Editing an antibody Fv against a helix-turn-helix protein

The site on this helix-turn-helix protein from Hydrogenoanaerobacterium saccharovorans mixes long, positively charged side chains with small nonpolar patches and a loop of exposed backbone. A binder has to cover the nonpolar parts while giving a partner to each polar group it takes out of water. All structures and binding effects described here come from computation, not measurement.

Target sequence: MNLMTKIEARRKCKGLSRAELSRQSGVPIRTLESWEAGINVPRDVYQLYKVSKVLNCHIENLIEVDDD

Starting Fv: VH: EVQLVESGAEVKKPGASVKVSCKASGYTFRISIMHWVRQAPGQRLEWMGWILIIDGKTKYSQKFQDRVTITRDTSASTAYMELSSLRSEDTAIYYCARMDLGDSSSVDSSFPWYLGYWGQGTLVTVSS VL: QSALTQPASVSGSPGQSITISCTGTSSDVGGYNHVSWFQQHPGKAPKLMLYDVSKRPSGVSSRFSGSKSGNTASLTISGLQAEDEADYYCSSSAGDDTLVFGGGTKLTVL

The predicted pose of the binder on its target:
């Protein structure tokens, strides 16, 4: 219920489907699905960077770190 | 049932500030965006800004960006809008409105950008 | 930031269909499929009637329909009823994740 990842929240804030984010970032849709579901931690900083450019934010805004 | 309950009406003098609250219930507050929209008497709806609850990111209308601050307190399920340097033109009803981010799902659909639920509105009157 | 353009008023008789237009630019209505329509009765908060141009929320009558062509979106109300008399606003996403409303249309049912 409260498990939405920051990647998913930021994508939805932009009004993008996962397919649209995949097309614009060049990151495969299965990769985005895995990252948003929290199944896999993003490992490829270059793919994450491409996503951050589409979402107009910084890489650190898209990872699940304790901001406190 | 989703509810957005705003704080009571306010009367302010020019130059003061006002902070309106919007308490949410009946849904997961963290998975939403809260918008603030105002309506002066007899006038159109005017978008002021939004806050992404999960991380506090805000976006403001260019008209209000120098005077508006939108915040949230996740533990209280409450969003706030503060408008400073009030003028008589700021007399209006101020609404909060929720954009639901939905549950996490494997099904990919085009995510709709819409304001589905609205608070009852807070009348702010600015007079000398 | 300019409001989206709507006619100031529209009228119709019970049972007729009416259409309300909402004209923007390629940077909002023309560039996004995030057009919503709101109904507002006097003294009440706006109520969402349509989103994503043509989708109805649960509980909204199928008499309300929407479409878009170029920079203009349209709300059509068929089978007009007295309770449809209200103000109607469109909204659209605009550039840089902002939102813009139309100027509003007063619907009178004669």
């Amino acid at each position: 219920m409260n498990l939405m990842t920051k990647i998913e929240a930021r994508r939805k804030c932009k009004g993008l489907s996962r397919a649209e984010l995949s097309r614009q970032s060049g990151v495969p849709i299965r990769t985005l699905e895995s990252w948003e579901a929290g199944i896999n931690v993003p490992r490829d900083v270059y793919q994450l960077y491409k996503v951050s450019k589409v979402l107009n934010c910084h890489i650190e805004n898209l990872i699940e770190v304790d901001d406190d | 049932e989703v509810q957005l309950v705003e704080s009571g009406a306010e009367v302010k003098k020019p130059g003061a500030s006002v902070k309106v609250s919007c308490k949410a219930s009946g849904y997961t507050f963290r998975i939403s965006i809260m918008h603030w929209v105002r309506q002066a008497p007899g006038q159109r709806l005017e978008w002021m800004g939004w806050i992404l609850i999960i991380d506090g990111k805000t976006k403001y209308s260019q008209k209000f960006q120098d005077r508006v601050t939108i915040t949230r307190d996740t533990s209280a399920s409450t969003a706030y809008m503060e408008l400073s340097s009030l003028r008589s033109e700021d007399t209006a009803i101020y609404y909060c409105a929720r954009m639901d981010l939905g549950d996490s799902s494997s099904v990919d659909s085009s995510f709709p950008w819409y304001l589905g639920y609205w608070g009852q509105g807070t009348l702010v009157t600015v007079s000398s | 930031q300019s409001a989206l353009t709507q006619p100031a008023s529209v009228s119709g008789s019970p049972g007729q269909s009416i259409t309300i237009s909402c004209t923007g630019t390629s940077s909002d209505v023309g560039g996004y499929n995030h057009v919503s329509w709101f109904q507002q009765h006097p003294g009440k908060a706006p109520k969402l009637m349509l989103y994503d141009v043509s989708k109805r929320p649960s509980g909204v009558s199928s008499r309300f329909s929407g479409s878009k062509s170029g920079n203009t979106a349209s709300l059509t109300i068929s089978g007009l009823q007295a309770e449809d008399e209200a103000d109607y606003y469109c909204s659209s996403s605009a550039g840089d994740d902002t939102l813009v409303f139309g100027g509003g249309t007063k619907l009178t049912v004669l």

Numbering runs sequentially along each chain, not by an antibody scheme. Binder residues carry VH or VL, and unlabelled residues are the target's. Each mutant is compared with the parent, the best design so far. At the start, CDR-H1 lies by Met4 and Cys13, CDR-H2 by Lys6, Ala9, Arg10 and Cys13, and CDR-L3 by Lys14, while CDR-H3 stretches from Met4 to Ala19.

Mutant 1 changes VH lysine 57 to leucine, VH aspartate 103 to arginine and VH aspartate 108 to serine, and predicted binding is stronger. VH Leu57 rests against Arg10 as the lysine did, without the like charge. VH Arg103 makes a backbone hydrogen bond to Lys12, which the aspartate only grazed. VH Ser108 gives up the aspartate's bonds to the Arg18 and Ala19 backbone, but the main chain of VH Val107 takes them over and also bonds to Ser17. No single edit can be credited, and all three carry forward.

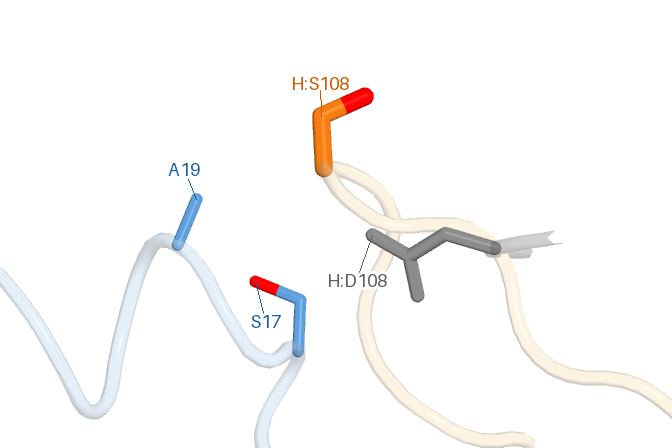
VH aspartate 108 (gray, overlaid on the new pose) to serine (orange), with target Ser17 and Ala19 (blue). In every panel, a dashed line is a polar contact in that particular model; the text follows the consensus of the predictions, so the two can differ.

Mutant 2 combines VH arginine 30 to histidine, VH leucine 52 to glutamine and VH phenylalanine 111 to isoleucine, for a large predicted loss. The complex cannot be modelled reliably. In the parent, VH Arg30 and VH Leu52 hardly reach the target, whereas VH Phe111 lies against Lys12 and Gly15, making the missing ring a plausible but unproven cause.

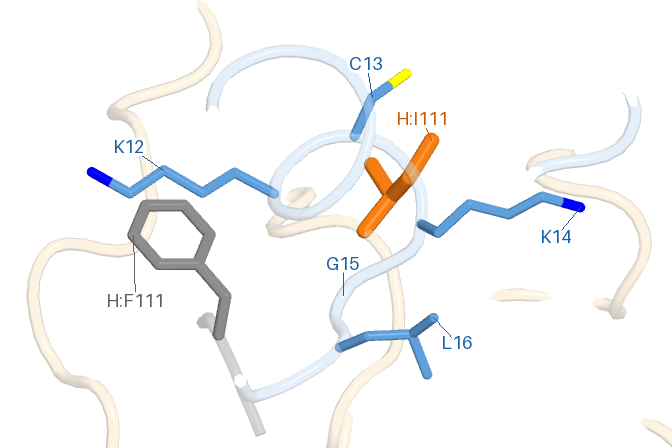
VH phenylalanine 111 to isoleucine, overlaid on the parent's pose, with target Lys12 through Leu16.

Mutant 3, VH phenylalanine 111 to glycine, is predicted to impair binding. The packing against Lys12 and Gly15 disappears, along with the main-chain hydrogen bond to Gly15. The ring probably both covers this turn and steadies its own backbone, which flexible glycine cannot do.

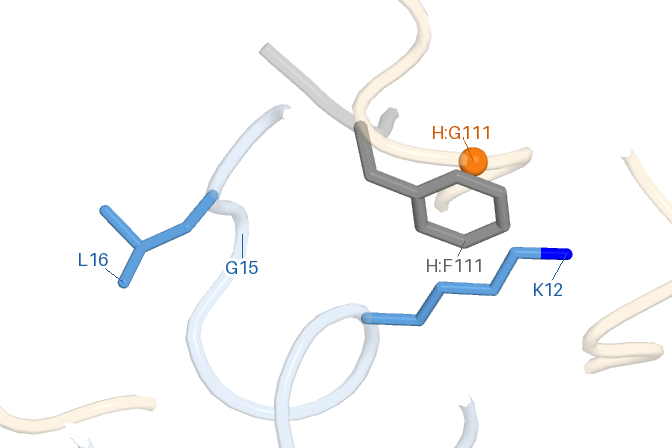
VH phenylalanine 111 to glycine, with target Lys12, Gly15 and Leu16.

Mutant 4 changes VL aspartate 97 to histidine, and predicted binding is much weaker. The aspartate forms a salt bridge with Lys14, while the mostly neutral histidine sits against Cys13 instead. VH Val107 also loses its backbone bonds, suggesting that the charge pair helps position the wider interface.

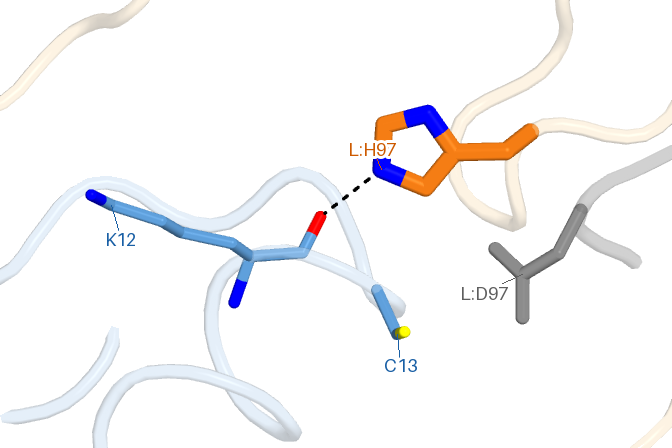
VL aspartate 97 to histidine, the parent overlaid on the new pose, with target Lys12 and Cys13.

Mutant 5 carries VH leucine 57 to isoleucine, VH serine 110 to aspartate and VL histidine 34 to tyrosine, and the predicted loss is large. No trustworthy placement emerges, so only the old contacts can be read. VH Leu57 touches Arg10, VL His34 brushes Gly15 and VH Ser110 hydrogen-bonds to Glu20. An aspartate might repel that glutamate, but the edits are not separated.

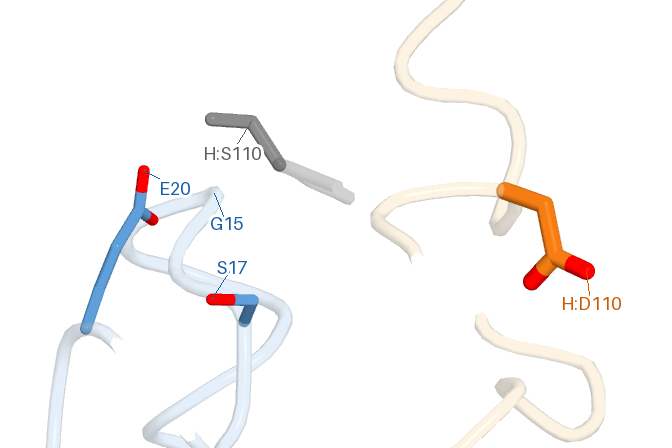
VH serine 110 to aspartate, overlaid on the parent's pose, with target Gly15, Ser17 and Glu20.

Mutant 6, VL serine 93 to lysine, gives a predicted gain. The serine makes no lasting contact, but the longer lysine reaches Lys14 and lies against it. Their hydrocarbon stems may pack while VL Asp97 offsets the like charges. Although VH Trp113 loses its packing against Cys13, this mutant becomes the parent.

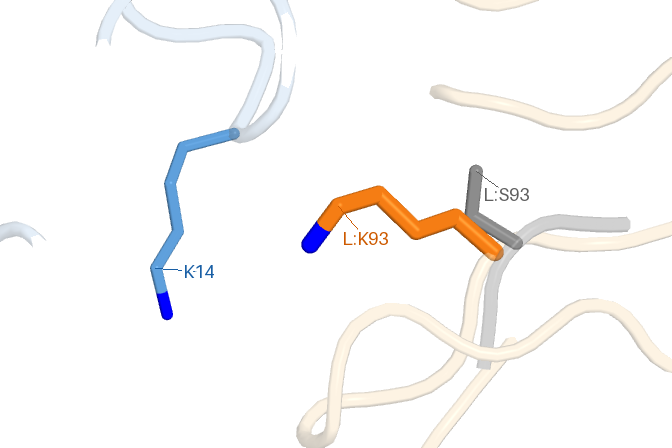
VL serine 93 to lysine, with target Lys14.

Mutant 7 joins VH leucine 52 to glutamate, VH leucine 101 to proline and VH valine 107 to proline, and is predicted to impair binding severely. Its bound arrangement is too uncertain to interpret. In the parent, VH Leu52 skims Ala9 and Arg10, VH Leu101 covers Met4, Ala9 and Lys12, and VH Val107 bonds through its backbone. Either proline could distort CDR-H3, and the glutamate could also contribute.

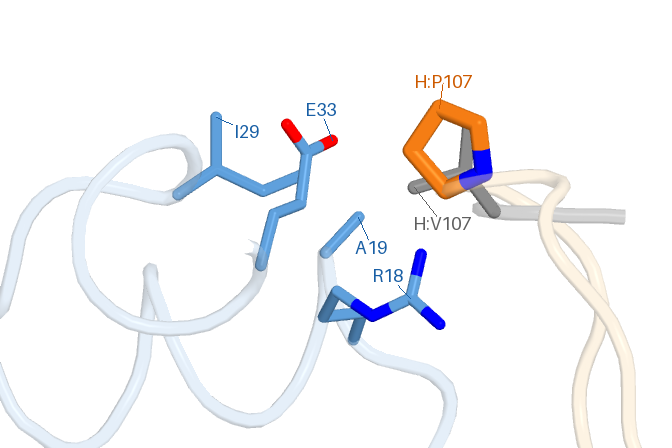
VH valine 107 to proline, with target Arg18, Ala19, Ile29 and Glu33.

Mutant 8, VH isoleucine 31 to glutamate, is predicted to improve binding. Both side chains lie against Met4, and neighbouring VH Arg30 now packs against Leu3. A negative charge may suit this basic site, but no new salt bridge appears, so the contacts explain the result only partly. The edit is kept.

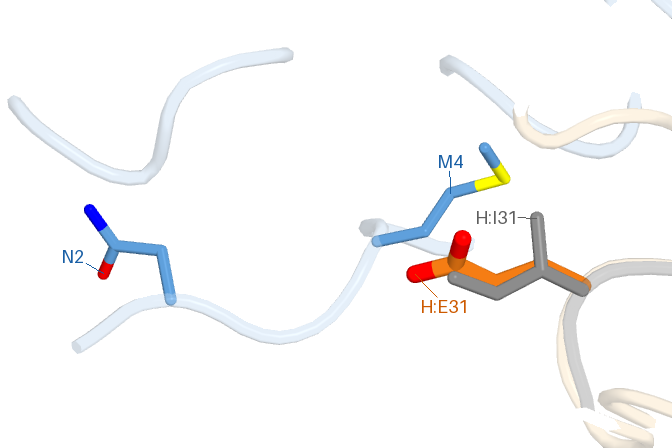
VH isoleucine 31 to glutamate, with target Asn2 and Met4.

Mutant 9 changes VH tryptophan 113 to tyrosine, and predicted binding is weaker. The tryptophan donates a hydrogen bond to the Cys13 backbone, whereas tyrosine only leans on Gly15. Backbone bonds to Ser17 also go, while others form near Asn2 and Met4. The phenol probably cannot put its donor where the indole NH sits.

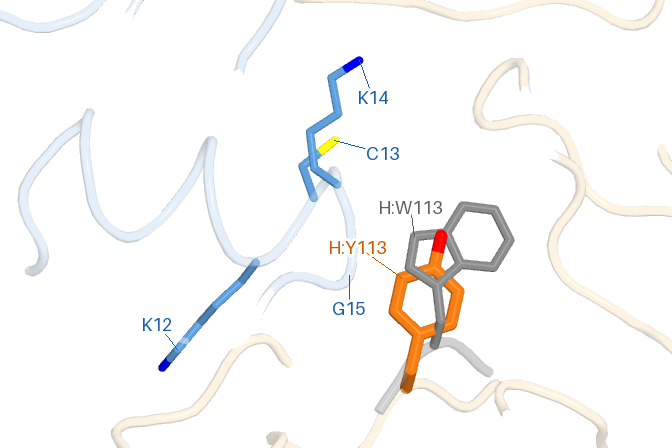
VH tryptophan 113 to tyrosine, with target Lys12 through Gly15.

Mutant 10, VH aspartate 55 to serine, brings a large predicted loss. The salt bridge with Arg10 gives way to a glancing contact with Asn61. VL Asp97 picks up Arg10, but apparently cannot replace a carboxylate placed in CDR-H2.

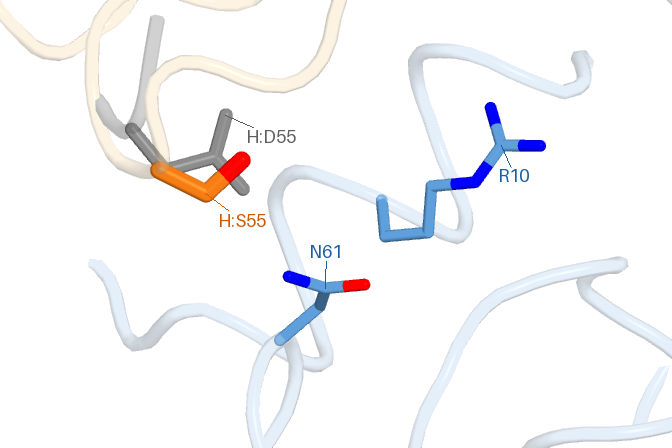
VH aspartate 55 to serine, with target Arg10 and Asn61.

Mutant 11 changes VH leucine 52 to methionine, VH aspartate 55 to glutamate and VH leucine 101 to proline, and predicted binding is far weaker. The glutamate keeps the Arg10 salt bridge, and the methionine settles against Ala9 and Cys13. However, the proline retains only Lys12, and VH Ile54 and VH Leu57 lose their packing. Coverage of the first helix seems to suffer, though the blame cannot be divided here.

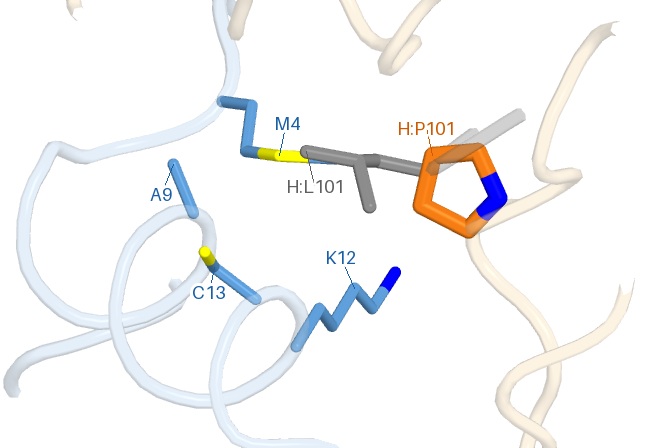
VH leucine 101 to proline, with target Met4, Ala9, Lys12 and Cys13.

Mutant 12 has VH leucine 101 to proline alone, and shows a large predicted loss. Leucine spans Met4, Ala9 and Lys12 and bonds to Lys12 through its backbone, while proline scarcely reaches that lysine. Other CDR-H3 bonds to Lys12, Gly15 and Ser17 vanish, suggesting a shifted loop as well as an uncovered patch. This edit could be enough to account for mutants 7 and 11.

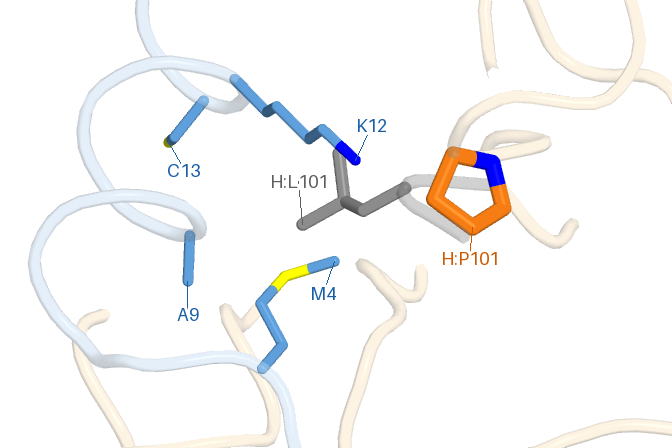
VH leucine 101 to proline, beside target Met4, Ala9, Lys12 and Cys13.

Mutant 13, VH isoleucine 54 to valine, leaves predicted binding about the same. Valine still meets Lys6 and Ala9, so the extra carbon seems dispensable, even though some CDR-H3 contacts drop away. The parent keeps isoleucine.

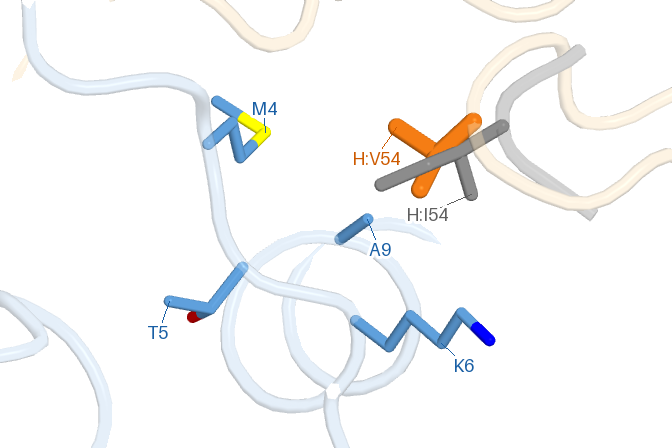
VH isoleucine 54 to valine, with target Met4, Thr5, Lys6 and Ala9.

Mutant 14, VH serine 106 to glycine, is predicted to be roughly neutral. The serine only brushes Ser17, so glycine has little to lose. A backbone bond to Ser17 passes from VH Val107 to VH Ser109, and bonds to Ala19 and Glu20 lapse without evident cost. The edit is not kept.

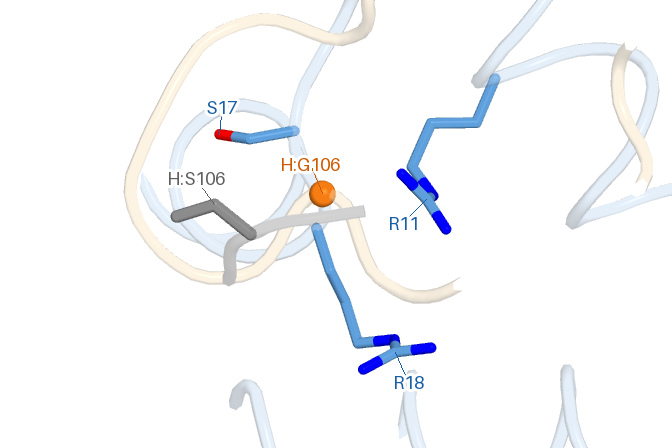
VH serine 106 to glycine, with target Arg11, Ser17 and Arg18.

Mutant 15 combines VH isoleucine 33 to proline, VH leucine 101 to methionine and VH serine 110 to arginine, and is predicted to impair binding greatly. The arginine turns a hydrogen bond with Glu20 into a salt bridge. But the proline nearly leaves Cys13, and the methionine trades Met4 for Cys13 and loses the backbone bond to Lys12. Other CDR-H3 backbone bonds break too, and together these losses probably outweigh the new charge pair.

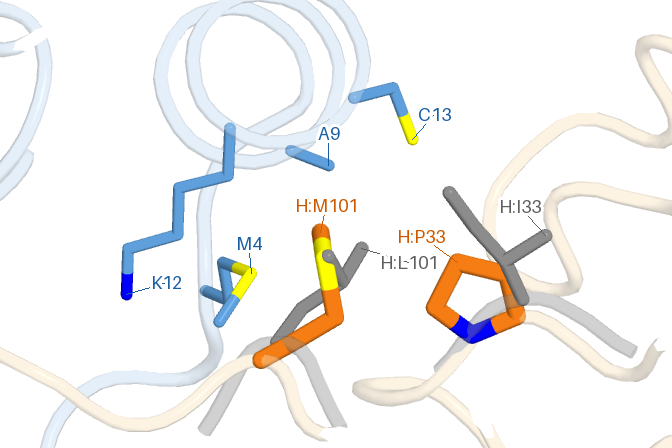
VH leucine 101 to methionine and VH isoleucine 33 to proline, with target Met4, Ala9, Lys12 and Cys13.

Mutant 16 changes VH valine 107 to proline, and predicted binding is essentially unchanged. Proline preserves the valine's backbone bonds to Ser17, Arg18 and Ala19, presumably because they use the carbonyl oxygen and need no amide hydrogen. This edit is therefore unlikely to explain mutant 7 by itself. The parent stays.

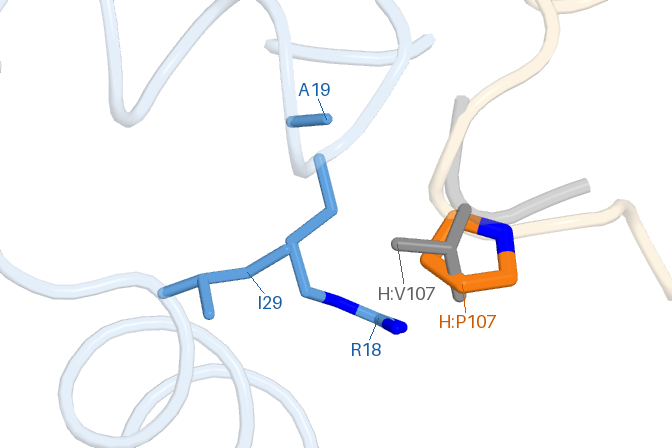
VH valine 107 to proline, with target Arg18, Ala19 and Ile29.

The best design is mutant 8, with a confidently modelled interface and much stronger predicted binding than the start. Its new residues are VH Glu31, VH Leu57, VH Arg103, VH Ser108 and VL Lys93.

Final Fv: VH: EVQLVESGAEVKKPGASVKVSCKASGYTFRESIMHWVRQAPGQRLEWMGWILIIDGLTKYSQKFQDRVTITRDTSASTAYMELSSLRSEDTAIYYCARMDLGRSSSVSSSFPWYLGYWGQGTLVTVSS VL: QSALTQPASVSGSPGQSITISCTGTSSDVGGYNHVSWFQQHPGKAPKLMLYDVSKRPSGVSSRFSGSKSGNTASLTISGLQAEDEADYYCSSKAGDDTLVFGGGTKLTVL

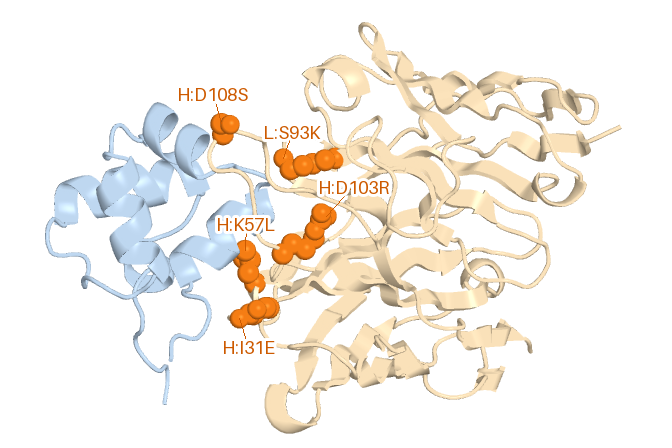
The final complex, with the target pale blue, the binder pale orange and side chains that differ from the start as orange spheres.

Against this target, the predictions favor carboxylates at VH 55 and VL 97, paired with Arg10 and Lys14. They favor leucine at VH 101 over Met4, Ala9 and Lys12, phenylalanine at VH 111 against Lys12 and Gly15, and tryptophan at VH 113 donating to the Cys13 backbone. Glutamate at VH 31 and lysine at VL 93 each add a predicted gain, while VH Leu57, VH Arg103 and VH Ser108 are supported only as a set.

The modelled interface tolerates valine at VH 54, glycine at VH 106 and proline at VH 107, where the main chain makes the contacts. The predictions argue against removing either salt bridge, shrinking those aromatic side chains or placing proline at VH 101.